Q: A phenylalanine lies on one of the site's helices, with a second beside it and lysines nearby. The protein is a DUF1993 domain-containing protein from Sordariales, facing a 68-residue minibinder.

Target: MAPSFSVWETSFGQYIPGLQALVHILQKAETTATPELKSSLPEARLAPDMLPLKFQVQFLSNVVFKTRERLTGGKTDGLKTEGNETTLADLIVTAEKTLELAKSVTPEEVDDAADREAQIMMGKRGTITTHGRGYVFGYGIPNFYFHLSTAYAILRKEGIEIGKSDYLAPFVSPFGEPVPDAAS

Starting binder: GDDIQDELRDEVKELLEEAKERGAPEEVINKLKEALELLDMMNGYDDDADAIIDFVQLQAKRIRKKLQ

Folding the sequences together gives this model.
Amino acid sequence: MAPSFSVWETSFGQYIPGLQALVHILQKAETTATPELKSSLPEARLAPDMLPLKFQVQFLSNVVFKTRERLTGGKTDGLKTEGNETTLADLIVTAEKTLELAKSVTPEEVDDAADREAQIMMGKRGTITTHGRGYVFGYGIPNFYFHLSTAYAILRKEGIEIGKSDYLAPFVSPFGEPVPDAAS
Amino acid sequence: GDDIQDELRDEVKELLEEAKERGAPEEVINKLKEALELLDMMNGYDDDADAIIDFVQLQAKRIRKKLQ
């Protein structure tokens, strides 16, 4: 039998480096921002009608949780955020917990998920019925990157000194040798 | 279905009134107000209906337990 489509590699295999990037950029904000900026960052947003940083992080975490639930046939243990994140430190903890959740998912747990029925709730726009493959490529991955990129953009807009390399490094490192940091 | 947002909004409004009647801490009141704001943002430019519903349902459950 030819090997099946790898649901794990196309979902959690992407979420893990994305979450590593998220933790990294949030940590740079925590260590480099002034106290006033740190206190305002969780509520910062790109536009008045867009979600603030705290919900970009929380909803990114929800994407990872829901992907696991959908691909494992309903497994929901281990996602126990309070939803009470108010500080940048809280957001770092949420991102770290979500990273550990993503790492805990094994390829064996998501076997046969590519063809398993899955649903995407779109609020008043209705519910979309698809399969695990459709869930991953049509919702999970694009939504994850939307929230990750928006979190990056909020931090950059607010003056946190991050660049494209801070975002890409965890995605690239499994496929190449990283350039050593300059000694400080 | 299509009415989940409206039903949840009504639930949160009822919880907010109960919390005010019982003199709940301002933190609880503010959490319920934030939940209503998130529900108002559904179907906006940056909505995530699945995540908003999950978050609001969790907050309502926790607060209802605190008010018992």
């Amino acid at each position: 039998m030819a090997p099946s489509f790898s649901v794990w590699e196309t979902s959690f295999g992407q979420y893990i480096p994305g979450l590593q990037a998220l933790v990294h950029i949030l940590q740079k904000a925590e260590t480099t921002a002034t106290p006033e900026l740190k206190s305002s960052l969780p509520e910062a947003r790109l536009a008045p009608d867009m979600l603030p940083l705290k919900f970009q992080v929380q909803f990114l975490s929800n994407v990872v949780f829901k992907t696991r639930e959908r691909l494992t046939g309903g497994k929901t243990d281990g996602l126990k955020t309070e939803g009470n994140e108010t500080t940048l430190a809280d957001l770092i903890v949420t991102a770290e917990k979500t990273l550990e959740l993503a790492k805990s998912v094994t390829p064996e747990e998501v076997d046969d998920a590519a063809d398993r029925e899955a649903q995407i709730m779109m609020g008043k726009r209705g519910t979309i019925t698809t399969h695990g493959r459709g869930y991953v490529f049509g919702y999970g991955i694009p939504n994850f990157y939307f929230h990750l990129s928006t979190a990056y953009a909020i931090l950059r807009k607010e003056g946190i000194e991050i660049g494209k390399s801070d975002y890409l490094a965890p995605f690239v490192s499994p496929f190449g040798e990283p350039v050593p940091d300059a000694a400080s | 279905g299509d009415d989940i947002q409206d039903e949840l909004r009504d639930e949160v409004k009822e919880l907010l009134e109960e919390a005010k009647e019982r003199g709940a801490p301002e933190e609880v009141i503010n959490k319920l107000k934030e939940a209503l704001e998130l529900l108002d943002m559904m179907n906006g430019y940056d909505d995530d209906a699945d995540a908003i519903i999950d978050f609001v349902q969790l907050q309502a459950k926790r607060i209802r337990k605190k008010l018992q």

Where do the answers come from?

A: Structures and effects alike are computed rather than measured, by comparing the scores of predicted interfaces. Edits are to the binder, and each design is judged against the incumbent, the best so far.

Q: What about E34D/Y45A/D54N/Q59E? Glu34 and Asp54 form salt bridges with the target's Lys54 and Lys66, Tyr45 rests against its Asp49, and Gln59 hydrogen-bonds to its Glu82 backbone.

A: The predicted effect is strongly negative, and no reliable pose emerges. Shortening one acid and neutralizing another may weaken both bridges.

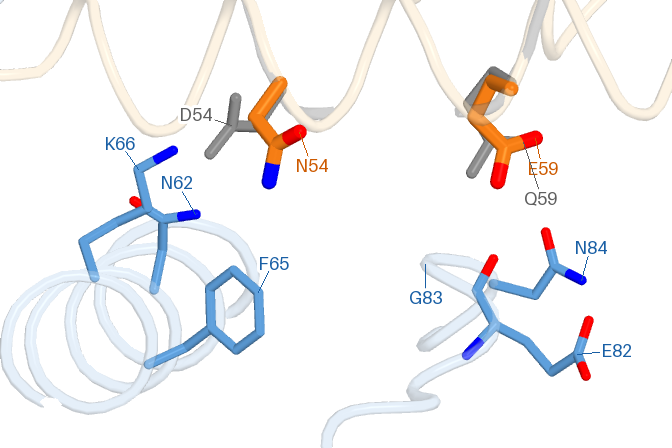
D54N and Q59E on the earlier pose, with old side chains gray, new ones orange, and target residues, including Asn62, Lys66 and Glu82, blue. The close-ups each come from a single predicted structure, whose polar contacts are dashed; some don't hold up in repeat predictions, and the text doesn't count them.

Q: And N43H/D48G/A49V/D54N? Asp48 hydrogen-bonds to target His147 and Asp54 to target Asn62; the other two only graze the target.

A: This is predicted to bind far worse, with its placement uncertain. Glycine may loosen helix 3, and the Lys66 partner again loses its charge.

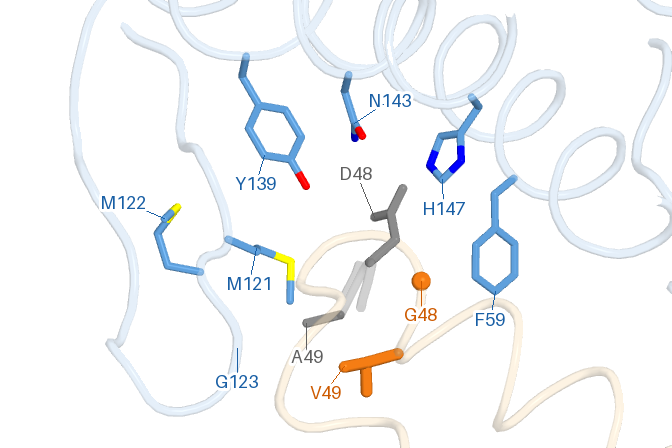
D48G and A49V near target Met121, Met122 and His147.

Q: In L38Q/D46E/D47N, Leu38 starts against target Phe55, Asp46 bonds to the target's Leu51 backbone, and Asp47 brushes its Arg125.

A: It is expected to hurt badly. The pose is unresolved, but polar glutamine plausibly suits an aromatic face poorly.

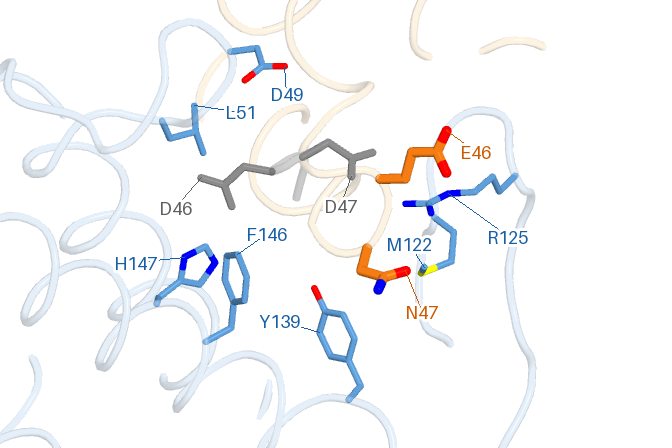
D46E and D47N on the earlier pose, near target Leu51 and Arg125.

Q: D6E/E34W/L38H/Y45Q? Asp6 has no steady partner, Glu34 and Leu38 share target Phe55, and Tyr45 meets target Asp49.

A: Far inferior by the score, without a dependable pose. Losing both acid and leucine from that face of helix 2 may be responsible.

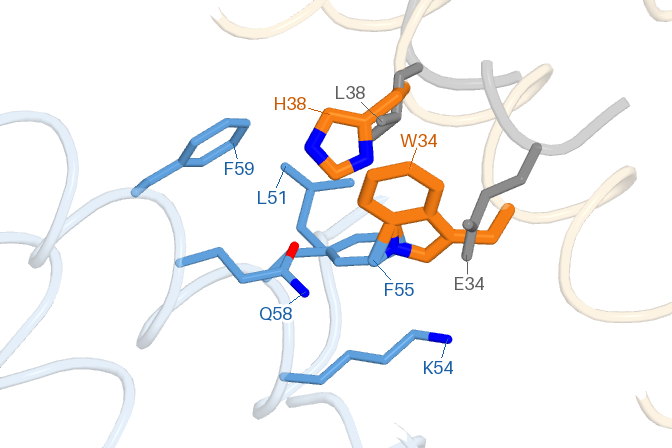
E34W and L38H near target Lys54 and Phe55.

Q: Take I4L/K31F/A49L/D54P. Ile4 and Ala49 skim target Met121, Lys31 bonds to target Asn84, and Asp54 holds target Asn62 and Lys66.

A: The edits are predicted to impair binding. The binder shifts pose, and of the new residues only Pro54 even grazes the target, at Glu82. A mid-helix proline probably distorts helix 3.

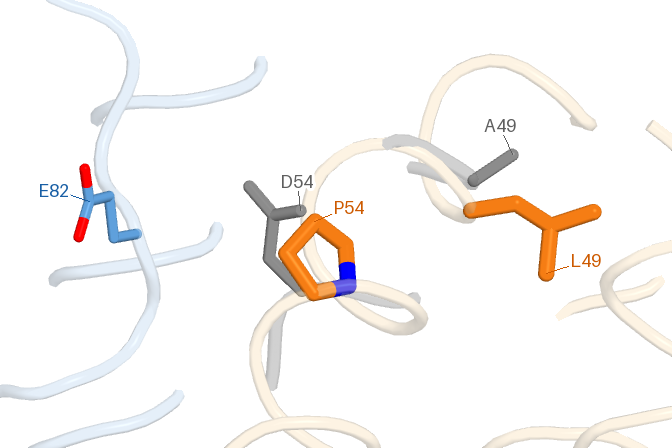
D54P and A49L near target Glu82, with the old binder laid onto the new pose.

Q: Q5E/E34T/A49G/L58A replaces Glu34, the partner of target Lys54, and three residues that only brush the target.

A: The predicted effect is negative. Thr34 still touches target Phe55 but loses the salt bridge, a likely cost. Binder Gln59 also loses its hydrogen bond.

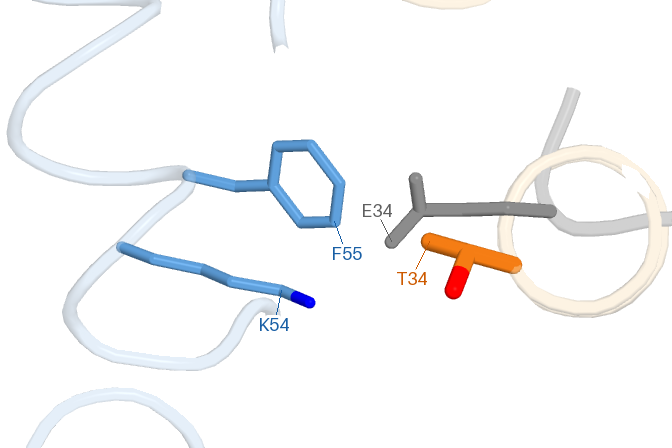
E34T beside target Lys54 and Phe55.

Q: What of D2E/E34D/D54N? Asp2 has no steady contact, while the other two pair with target lysines.

A: It is predicted to bind worse, and the pose is uncertain. The result fits a need for those salt bridges, though neither edit is tested alone.

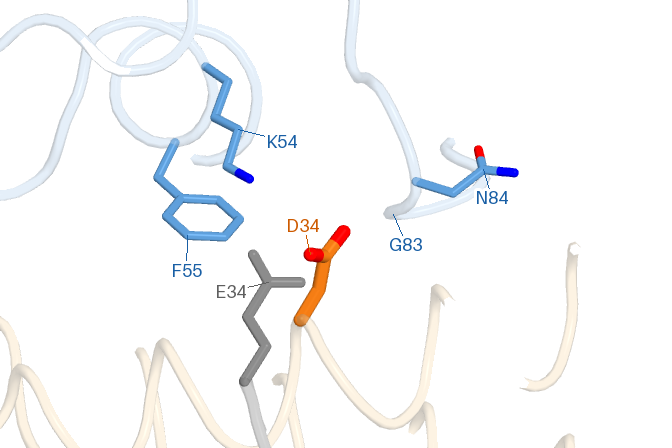
E34D near target Lys54 and Phe55.

Q: D46P/D48L/F55H alters helix 3. The aspartates bond to the target's Leu51 backbone and His147, and binder Phe55 lies against its Phe55, Phe59 and Gly83.

A: This is predicted to improve binding and becomes the incumbent. Pro46 meets target Met122 and Arg125, Leu48 meets target Phe59, and His55 keeps the aromatic contact with target Phe55 while hydrogen-bonding to its Gln58. Nonpolar side chains probably suit this greasy patch better than acids, although binder Tyr45 and Gln59 lose contacts.

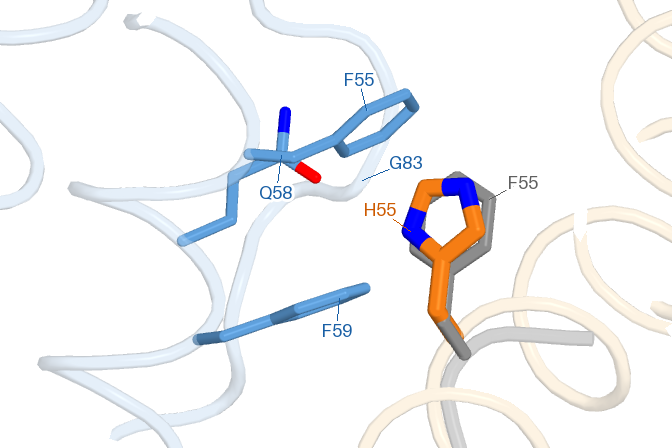
F55H among target Phe55, Gln58, Phe59 and Gly83.

Q: D47Y/D50E/A51P follows, where the old residues touch target Met122, Met121 and Phe59, respectively.

A: It is superior by the score, so these edits carry forward. Tyr47 spans the target's Met122 and Tyr139, with a backbone hydrogen bond to the latter. Glu50 forms salt bridges with its Lys66 and Arg70, and Pro51 sits against its Phe59 and Asn62. Longer reach at 47 and 50 may explain the gain.

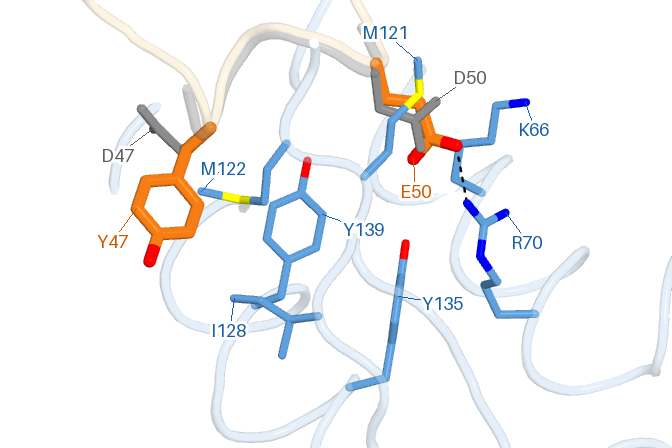
D50E and D47Y near target Lys66, Arg70, Met122 and Tyr139.

Q: And D3S/M41H/M42A/N43E? Asp3 has no steady partner, Met41 rests on target Leu51, and Met42 and Asn43 skim the target's Gly123 to Arg125 stretch.

A: The predicted effect is positive, giving a new incumbent. His41 keeps the Leu51 contact. Ser3 and binder Glu43 close around target Lys124, the glutamate through a salt bridge, and binder Gln5 bonds to that lysine's backbone. Engaging this loop likely outweighs losing Tyr47's hydrogen bond.

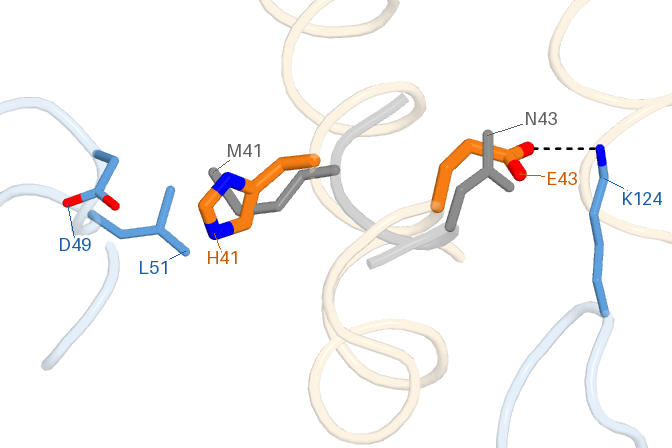
M41H and N43E with target Leu51 and Lys124.

Q: In R9E/L38M/H41I, Arg9 starts near the like-charged target Lys124, Leu38 on target Phe55, and His41 on target Leu51.

A: It is expected to hurt. Glu9 gains a salt bridge to Lys124 and Met38 reaches target Phe59 too, but Ile41 nearly loses Leu51 and binder Arg62 no longer leans on target Glu82. Those losses may outweigh the gains.

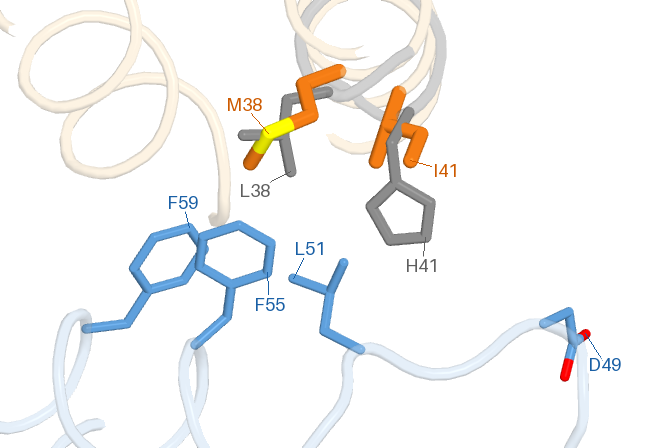
L38M and H41I near target Leu51, Phe55 and Phe59.

Q: K31S/E34R/Y47L/D54E? Lys31 grazes target Asn84, Tyr47 covers target Met122 and Tyr139, and both acids pair with target lysines.

A: Binding is predicted to be much worse. Leu47 and Glu54 keep their partners, and Ser31 has none. Arg34 pairs with target Glu43 but faces the target's Arg45 and Lys54, so repulsion is a plausible cause.

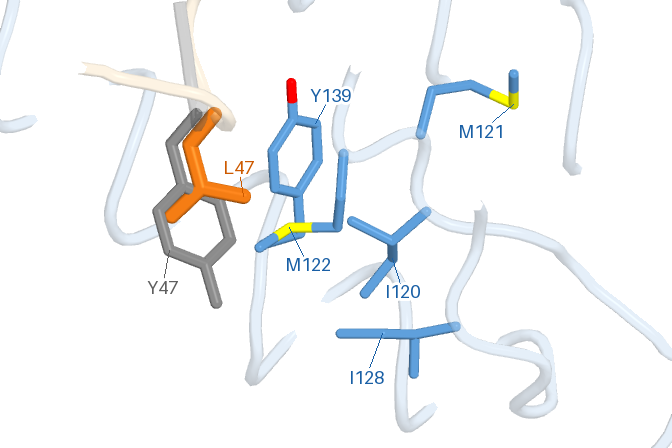
Y47L near target Met122 and Tyr139.

Q: Consider D6G/H41D/P46A/P51L. Asp6 now pairs with target Lys124, His41 touches target Leu51, and the prolines meet target Met122 and Phe59.

A: The predicted effect is heavily negative, with no trustworthy pose. A salt bridge partner disappears, and leucine may be too bulky at 51.

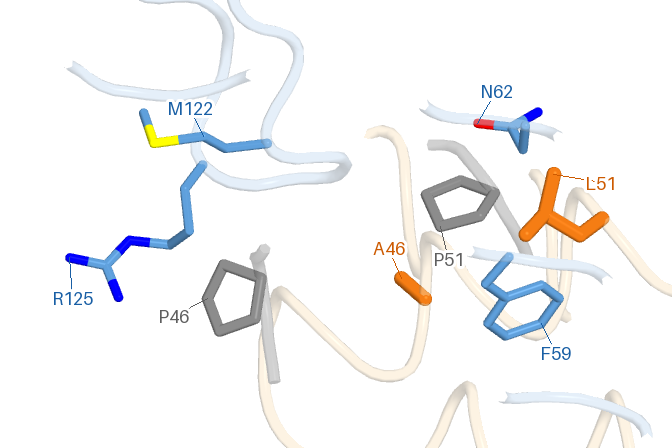
P51L and P46A on the earlier pose, near target Phe59 and Met122.

Q: How about E43D/P51T/I52V? Binder Glu43 pairs with target Lys124, while Pro51 and Ile52 press on target Phe59.

A: It is far inferior by the score. All three keep their partners and new contacts appear elsewhere, so the contacts leave the drop unexplained.

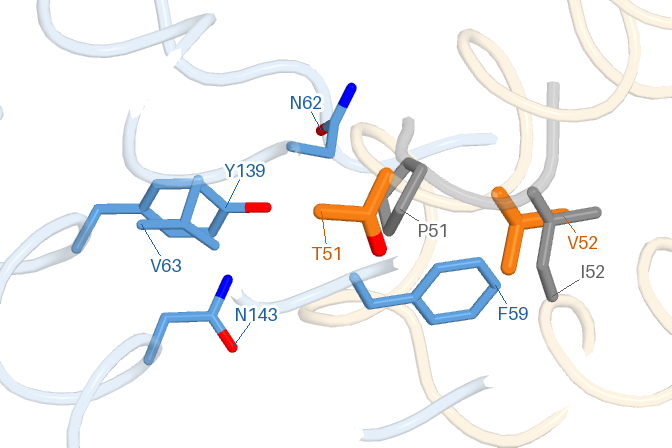
P51T and I52V beside target Phe59 and Asn62.

Q: D6M/L38N/E50D/P51Y changes the partners of the target's Lys124, Phe55, Arg70 and Phe59, in that order.

A: This is predicted to impair binding severely, and the pose is unsettled. Aspartate may fall short of Arg70, and tyrosine may crowd Phe59.

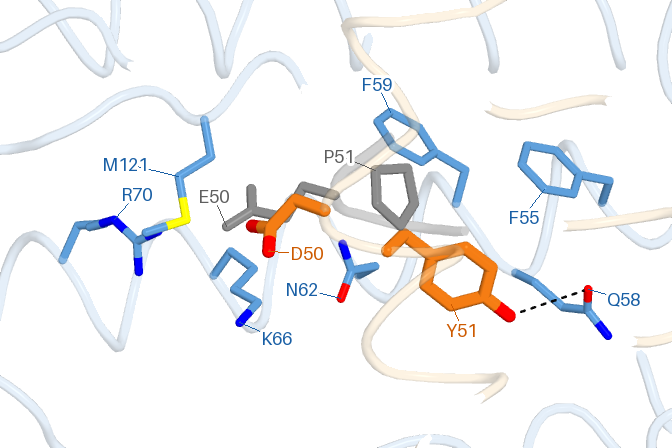
E50D and P51Y near target Phe59, Lys66 and Arg70.

Q: And L38F/E43R/I53T? Leu38 touches target Phe55, binder Glu43 pairs with target Lys124, and Ile53 has no steady contact.

A: It is expected to hurt greatly. Phe38 adds target Leu51, but Arg43 puts positive charge beside Lys124, and binder Gln5 loses its hold there. The charge reversal is the likeliest cause.

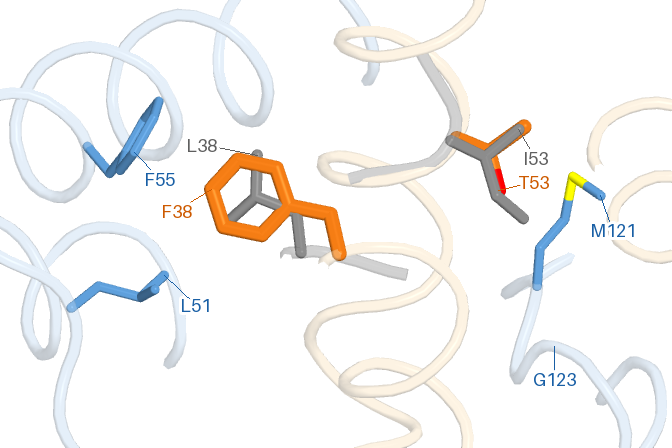
L38F and I53T with target Leu51, Phe55 and Met121.

Q: What about K31R/Y45D/Q59N/R62Q? Lys31 and Tyr45 brush target Asn84 and Asp49. Gln59 and Arg62 hydrogen-bond to the target's Glu82 to Asn84 loop, and Arg62 adds a salt bridge to Glu82.

A: The design is predicted to bind better and becomes the incumbent. Arg31 settles against Asn84, and Asp45 has no steady partner. Asn59 and Gln62 keep only their bonds to the loop's backbone, while binder Leu38 gains target Leu51 and Leu48 gains target Phe59. Closer central packing may compensate for the lost polar contacts.

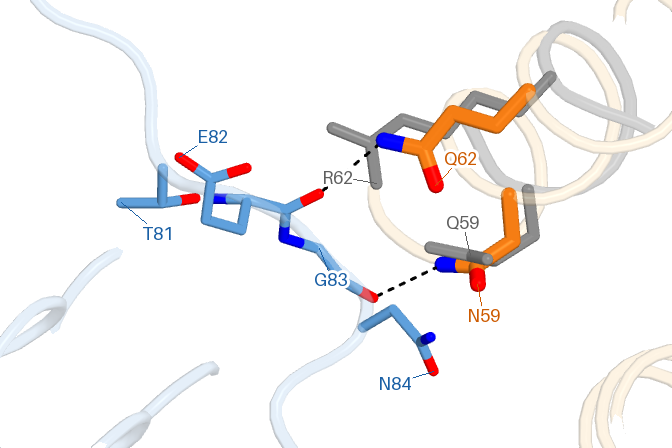
R62Q and Q59N beside target Glu82, Gly83 and Asn84.

Q: Which design is best overall?

A: That one, predicted to bind far better than the start. It carries D46P/D48L/F55H, D47Y/D50E/A51P, D3S/M41H/M42A/N43E and K31R/Y45D/Q59N/R62Q.

Final binder: GDSIQDELRDEVKELLEEAKERGAPEEVINRLKEALELLDHAEGDPYLAEPIIDHVQLNAKQIRKKLQ

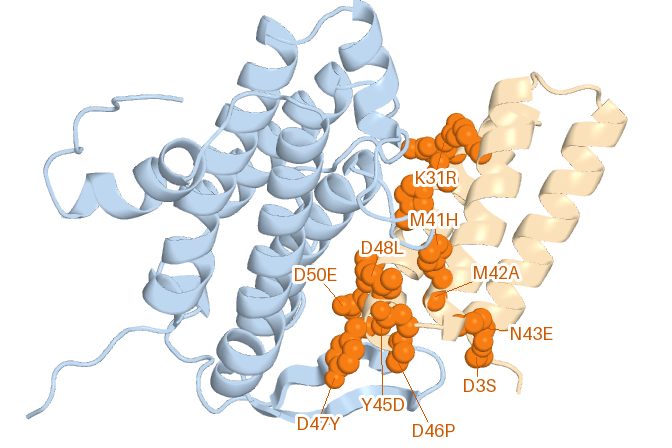
The final complex, with the target pale blue, the binder pale orange, and side chains changed from the start as orange spheres.

Q: What does this target want from a binder?

A: The predictions favor nonpolar cover for the target's Leu51, Phe55 and Phe59, supplied by binder Leu38, Leu48, Pro51 and Ile52, with Pro46 and Tyr47 over its Met122. His55 adds a ring that can also hydrogen-bond.

Around that core, they favor binder acids facing the target's basic residues: Glu34 for Lys54, Asp54 for Lys66, Glu50 for Arg70, and Asp6 and Glu43 for Lys124. Neutral amides at binder 59 and 62 suffice for the backbone of target Gly83 and Glu82.

They disfavor positive charge at binder 34 or 43, polar residues at 38, bulk at 51, and losing the acid at 54. Every edit comes in a group, so these single-position preferences remain inferences.